Target, a diadenosine tetraphosphate (Ap4A) HIT family hydrolase from Actinomycetes, or possibly one domain of it: MSGCGLCPDGGATPAELAGPALDADGWLAGVLRGYEVPGWFAVFPPRHVESVDALSDGEADELGGALRRLTAAVRSATSCEKVYAVSFGERLPHFHVLIMAVPADLPAELRGAALIGGKDRLNDPAAACDVAQQVAERLRRP

Starting minibinder, 72 residues: GNSFRYRKYDDEVAVIFNDYLEPPPSAAYVRLTKKEFKILLKELKKTKYYKNIEKMTKKEFKELVKKVKKLS

This is the structural model for those sequences.
Amino acid sequence: MSGCGLCPDGGATPAELAGPALDADGWLAGVLRGYEVPGWFAVFPPRHVESVDALSDGEADELGGALRRLTAAVRSATSCEKVYAVSFGERLPHFHVLIMAVPADLPAELRGAALIGGKDRLNDPAAACDVAQQVAERLRRP
Amino acid sequence: GNSFRYRKYDDEVAVIFNDYLEPPPSAAYVRLTKKEFKILLKELKKTKYYKNIEKMTKKEFKELVKKVKKLS
């Protein structure tokens, strides 16, 4: 769809991604521009849909595997305490789930619903890129 | 080596190409009509990558897709 920053138009990397698109079992994943925090990823269907209930049967069947596979890769790459999965869609209407690694030493005031508001405080593009490379390698099929 | 996977829908085929030759691994995703997918397979047989798809780069894959779109 024209004007959508998560659509992979003609095989191009979606414009909202700060690095390569990754293949999470048929869904795409990557680091969002402006949300370059180590262990944070968007995971999304390549087709432009704007809500989870608009997924096709096949896409819906893939959702759980994509989340599970990406979350496992993130946990392995970051040694985080837990991983949040949230979906808002206010800035980017293309349906996506934001996967956020939560380190054990995260300040208490940033835990839970407050976490995404801490993005500027947690911003570290170089470390986010390093984690994304490790996640990409873990998503690679032999 | 590089690979591609596809999924058929009623009227379209989704193709995802994984490039593992240049770190970090990356994917390209395209949606093709069924006619375009048949043309893709036919054009692929004409390339030096027939039976050796793992050596095709993501850039070459995207160029092949552009050619397929022109032919359809």

The site took in the target's loop at P8–A12, the stretch from P20 to L28, P46 and R47, and helical surfaces around E62 and Q133–R140. The binder's third strand paired with the target backbone at A21 and G11, while binder R5 and R7 formed salt bridges with target D23 and E62. All structures and outcomes here were computed, not measured. Each design was made from, and compared with, the best one so far, called the parent.

The first design, R5Y, was predicted to be severely damaging. In the parent, R5 on the binder's first strand paired its charge with target D23, and with tyrosine there the model could not place the binder reliably. A neutral aromatic ring was probably a poor partner for that carboxylate.

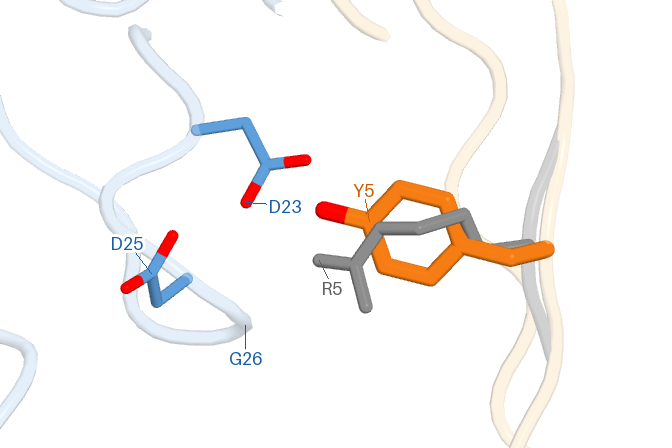
R5Y laid onto the parent's pose near target D23, D25 and G26, with the old side chain gray, the new one orange and target residues blue. Each close-up shows one of several predicted models, with close polar atoms joined by dashes; the text goes by what most predictions agree on, which may be fewer bonds.

Together, Y20D, Y29F and K62Q were predicted to boost binding, and this design became the parent. In a binder loop, Y20 had only rested against target R140, whereas D20 added a salt bridge. On the third strand, F29 kept the tyrosine's contacts with target P8, P46 and G11 and also reached L22, D23 and G26–L28, suggesting that this largely nonpolar patch suited a ring without a hydroxyl. Q62, on the second helix, added a hydrogen bond to the target's G11 backbone. Elsewhere, binder R7, Y9 and N18 gained hydrogen bonds to target D25, E62 and R140, respectively. No single swap could be credited.

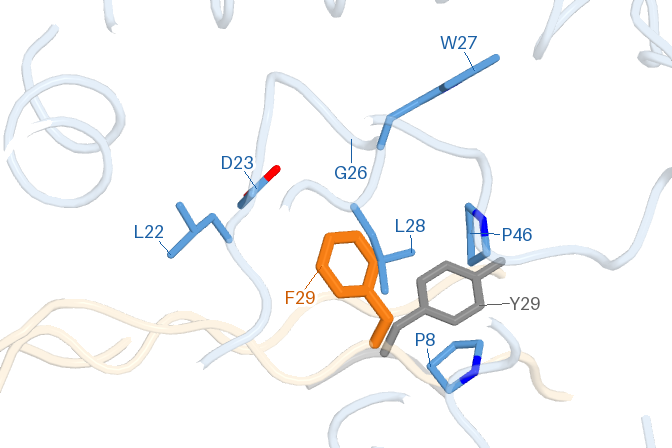
Y29F among target P8, L22, D23, G26, W27, L28 and P46.

A design combining E12K, I16K and D20N was predicted to be very harmful and yielded no dependable complex. The binder's loop residue E12 had only grazed target R47, I16 on the second strand had lain against D23 and G26, and D20 had paired with R140. A positive charge near R47, a lysine in a packing position or the neutralized aspartate could each have been responsible.

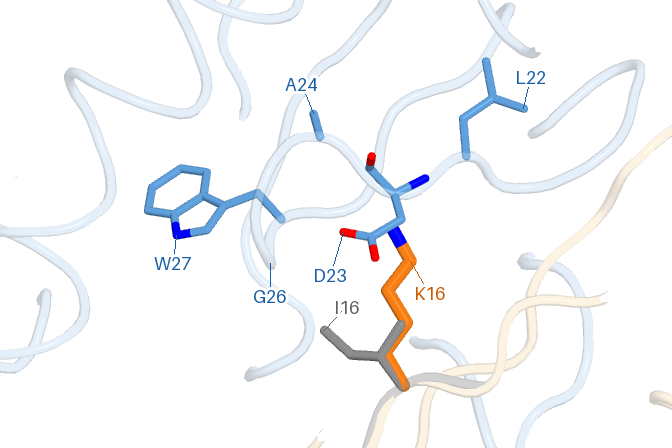
I16K laid onto the parent's pose, with target L22, D23, A24, G26 and W27.

D20G, A27Y and A28L, made together, were predicted to diminish binding sharply, and the binder's position became uncertain. Glycine removed the carboxylate facing target R140. On the third strand, A27 had paired its backbone with target A21 and touched D23, while A28 had sat against G11. Larger side chains may have crowded that close approach, though the effects could not be separated.

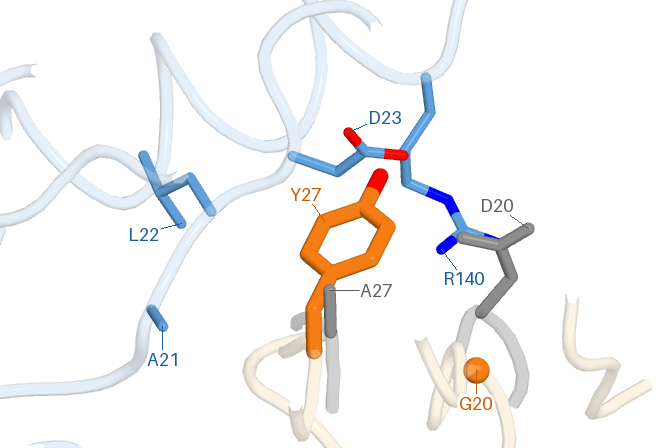
A27Y and D20G, with target A21, L22, D23 and R140.

A28V alone was predicted to be tolerated, ranking about level with the parent, which was kept. Valine lay against target G11 as alanine had, although the hydrogen bonds from binder Y9 to target E62 and from the F29 backbone to G11 disappeared. There seemed to be room for a small branched side chain, but no reward for it.

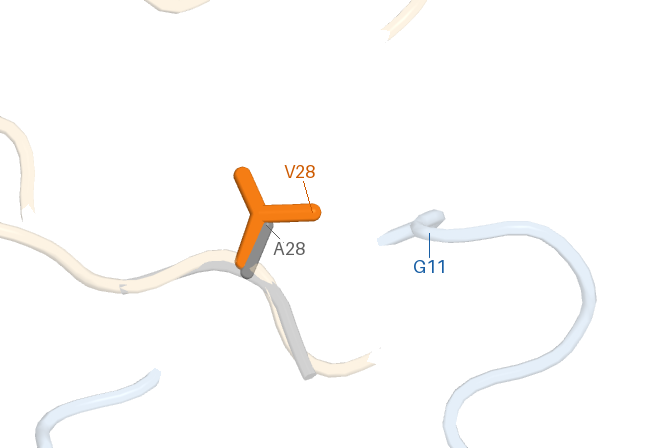
A28V beside target G11.

The combination of S3D, R31E and V65S was predicted to be highly damaging, with no trustworthy placement of the binder. S3 on the first strand had brushed target R140, R31 on the third had lain against P46 and R47, and V65 on the second helix had touched G10. Acids near target arginines might look attractive, but any such benefit was perhaps outweighed by lost packing from R31 or V65.

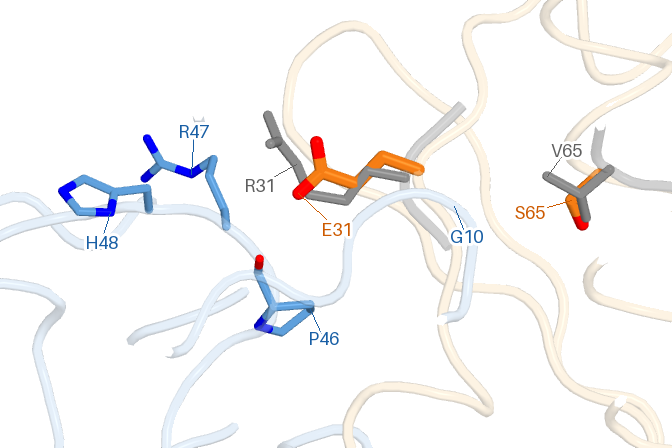
R31E and V65S laid onto the parent's pose, with target G10, P46, R47 and H48.

On its own, D20Q was predicted to be strongly harmful. Glutamine still touched target R140 and made hydrogen bonds with R140 and R141, but the salt bridge was gone. Binder N18 and P25 also lost their hold on R140, and binder R5 ended up near the like-charged R141. The aspartate's charge probably held R140 where its neighbors could reach it.

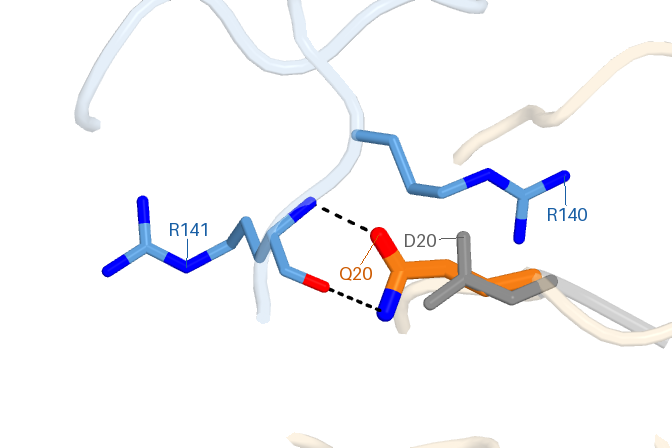
D20Q with target R140 and R141.

The next swap, F4M, was predicted to be helpful, and it was carried into the new parent. Neither phenylalanine nor methionine at this first-strand position made steady contact with the target, so the contacts did not explain the gain. An indirect effect on the binder's own packing was one possibility.

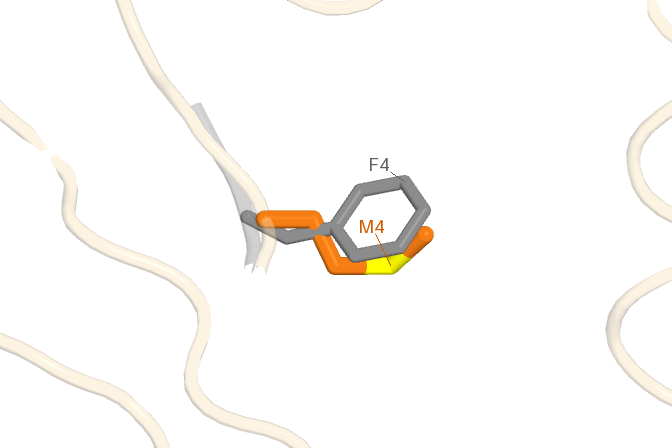
F4M, with no target residue close enough to be drawn.

V65H was predicted to be harmless but no improvement, and it was not kept. Histidine on the second helix met target G10 just as valine had. Binder S3 gained a hydrogen bond to target R140, while V30 lost its contact with G10. The position evidently could accept a larger, more polar residue.

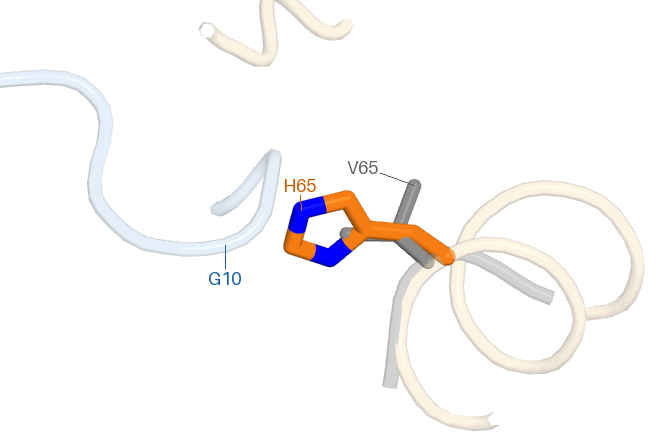
V65H beside target G10.

With P25V, the design was predicted to diminish binding relative to the parent. The binder's loop proline had rested on A136, E137 and R140 of the target helix. Valine kept A136 and R140 and formed a backbone hydrogen bond to Q133, but lost E137. Small gains elsewhere, including binder P24 against target P20, did not compensate. Proline's rigid ring may have shaped the loop to fit the helix.

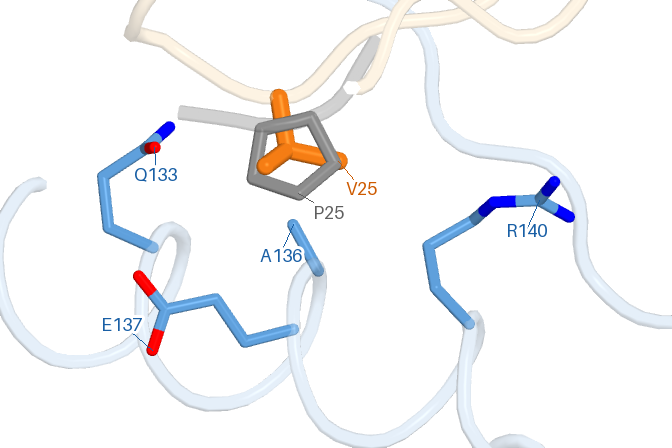
P25V against target Q133, A136, E137 and R140.

A28P was predicted to be very damaging. Where alanine had sat against target G11, proline left the model without a convincing complex. Proline lacks a backbone amide hydrogen and fits poorly within strands, so it may have distorted the segment whose flanking residues paired with target A21 and G11.

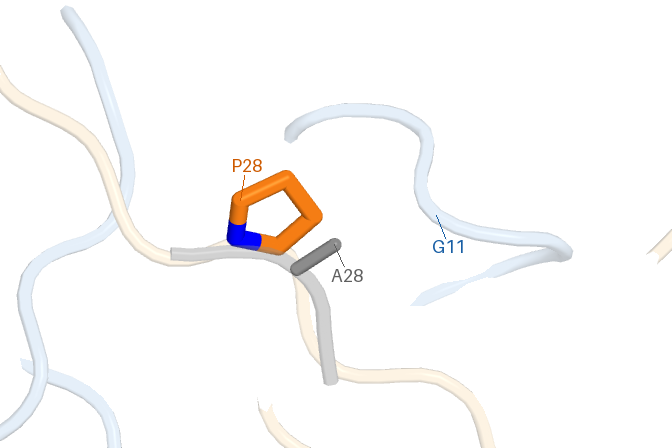
A28P beside target G11.

At the same position, A28E was predicted to diminish binding greatly, again with no reliable docking. Glutamate brought a long, charged side chain to a spot facing target G11, which offered no countercharge. Alongside the valine and proline results, this suggested a need for something compact, nonpolar and comfortable in a strand.

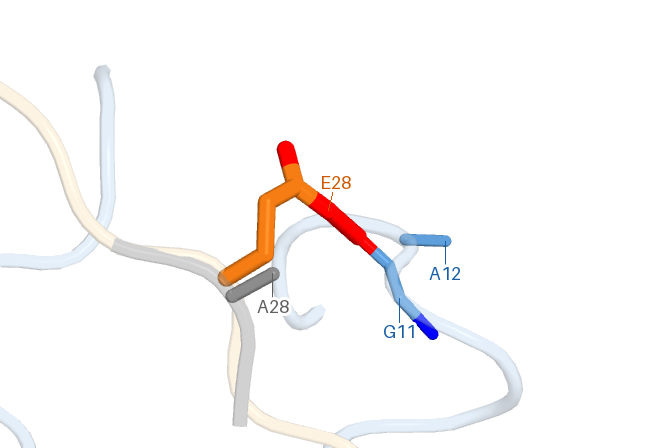
A28E near target G11 and A12.

Three third-strand swaps, A27S, F29V and V30S, were jointly predicted to be very harmful. S27 kept the pairing with target A21, and S27 and S30 added hydrogen bonds to the backbones of D23 and G10. V29 retained P8, L28 and the G11 pairing but no longer reached L22, D23, G26, W27 or P46. Binder Y9 and N18 also lost their hydrogen bonds to target E62 and R140. Losing the ring was a plausible cause, though it was not tested alone.

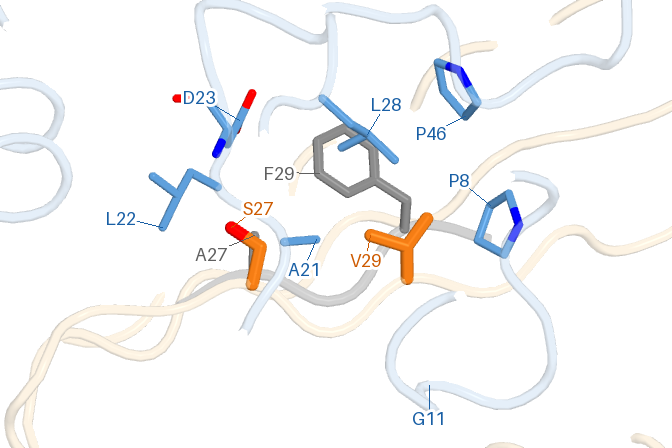
F29V and A27S, with target P8, G11, A21, L22, D23, L28 and P46.

A design carrying D20Y, L21K and Y49F was predicted to be harmful. Binder loop positions 21 and 49 made no lasting target contact before or after. The restored Y20 lay against target R140 without a salt bridge, and binder N18 and P25 lost R140, as they had with glutamine. That echo pointed toward the missing charge, although the other swaps could have contributed.

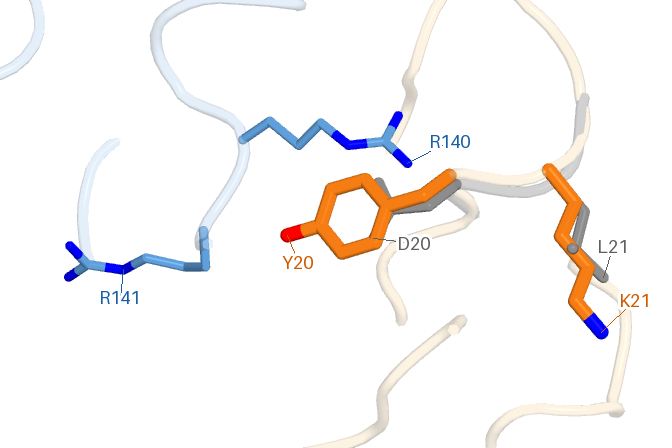
D20Y and L21K, with target R140 and R141.

A14L was predicted to be advantageous and was adopted into the parent. Alanine on the second strand had scarcely reached target P46, whereas leucine packed against it. The longer nonpolar side chain probably filled space beside the proline ring, outweighing the loss of binder V30's contact with target G10.

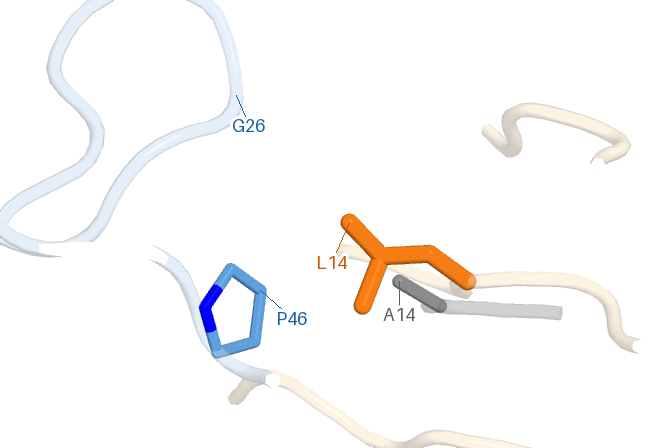
A14L with target G26 and P46.

R5K was predicted to be tolerated, with essentially no change, so the parent kept its arginine. Lysine preserved the salt bridge to target D23, and binder R7 gained one with D25. Set against the tyrosine result, this suggested that positive charge mattered more here than arginine's particular shape.

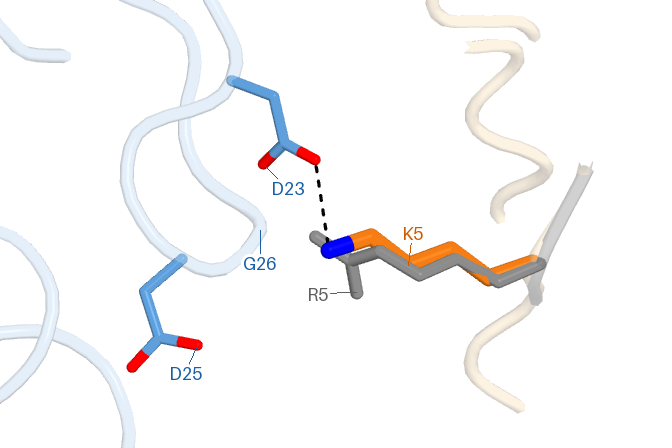
R5K near target D23, D25 and G26.

The best design overall carried F4M, A14L, Y20D, Y29F and K62Q. It ranked far above the start, and its interface was predicted with confidence.

Final sequence: GNSMRYRKYDDEVLVIFNDDLEPPPSAAFVRLTKKEFKILLKELKKTKYYKNIEKMTKKEFQELVKKVKKLS

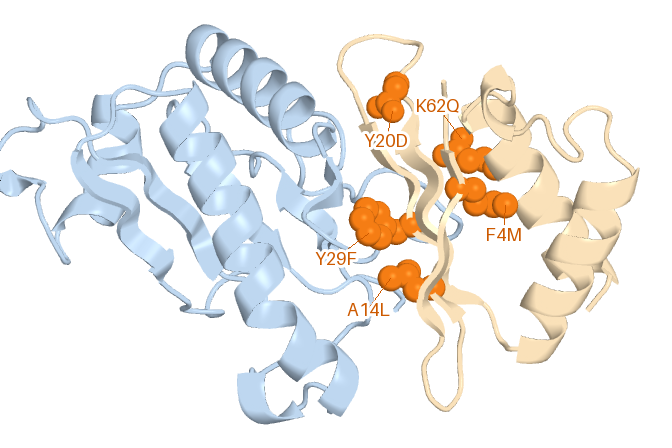
The whole final complex, with the target pale blue, the binder pale orange and the side chains that differ from the start as orange spheres.

The predictions favored a binder whose third strand paired with target A21 and G11, with alanine at 27, a compact nonpolar residue at 28 and phenylalanine at 29 covering the patch formed by P8, L22, W27, L28 and P46. Leucine at binder position 14 extended that packing on P46. They also favored matched charges: arginine or lysine at binder position 5 for target D23, and aspartate at 20 for target R140, supported by binder N18 and a proline at 25 against the helix. The best design also held target E62 through R7 and Y9 and the G11 backbone through Q62, though these were never tested individually. Methionine at 4 was preferred for reasons the contacts did not reveal.

The predictions argued against tyrosine at 5, neutral residues at 20, valine at 25, and proline or glutamate at 28. Bulk at 27 and 28, a smaller residue at 29, lysine at 16 and an acid at 31 were also suspect, but appeared only alongside other swaps. New hydrogen bonds generally did not make up for a lost salt bridge or lost packing in these models.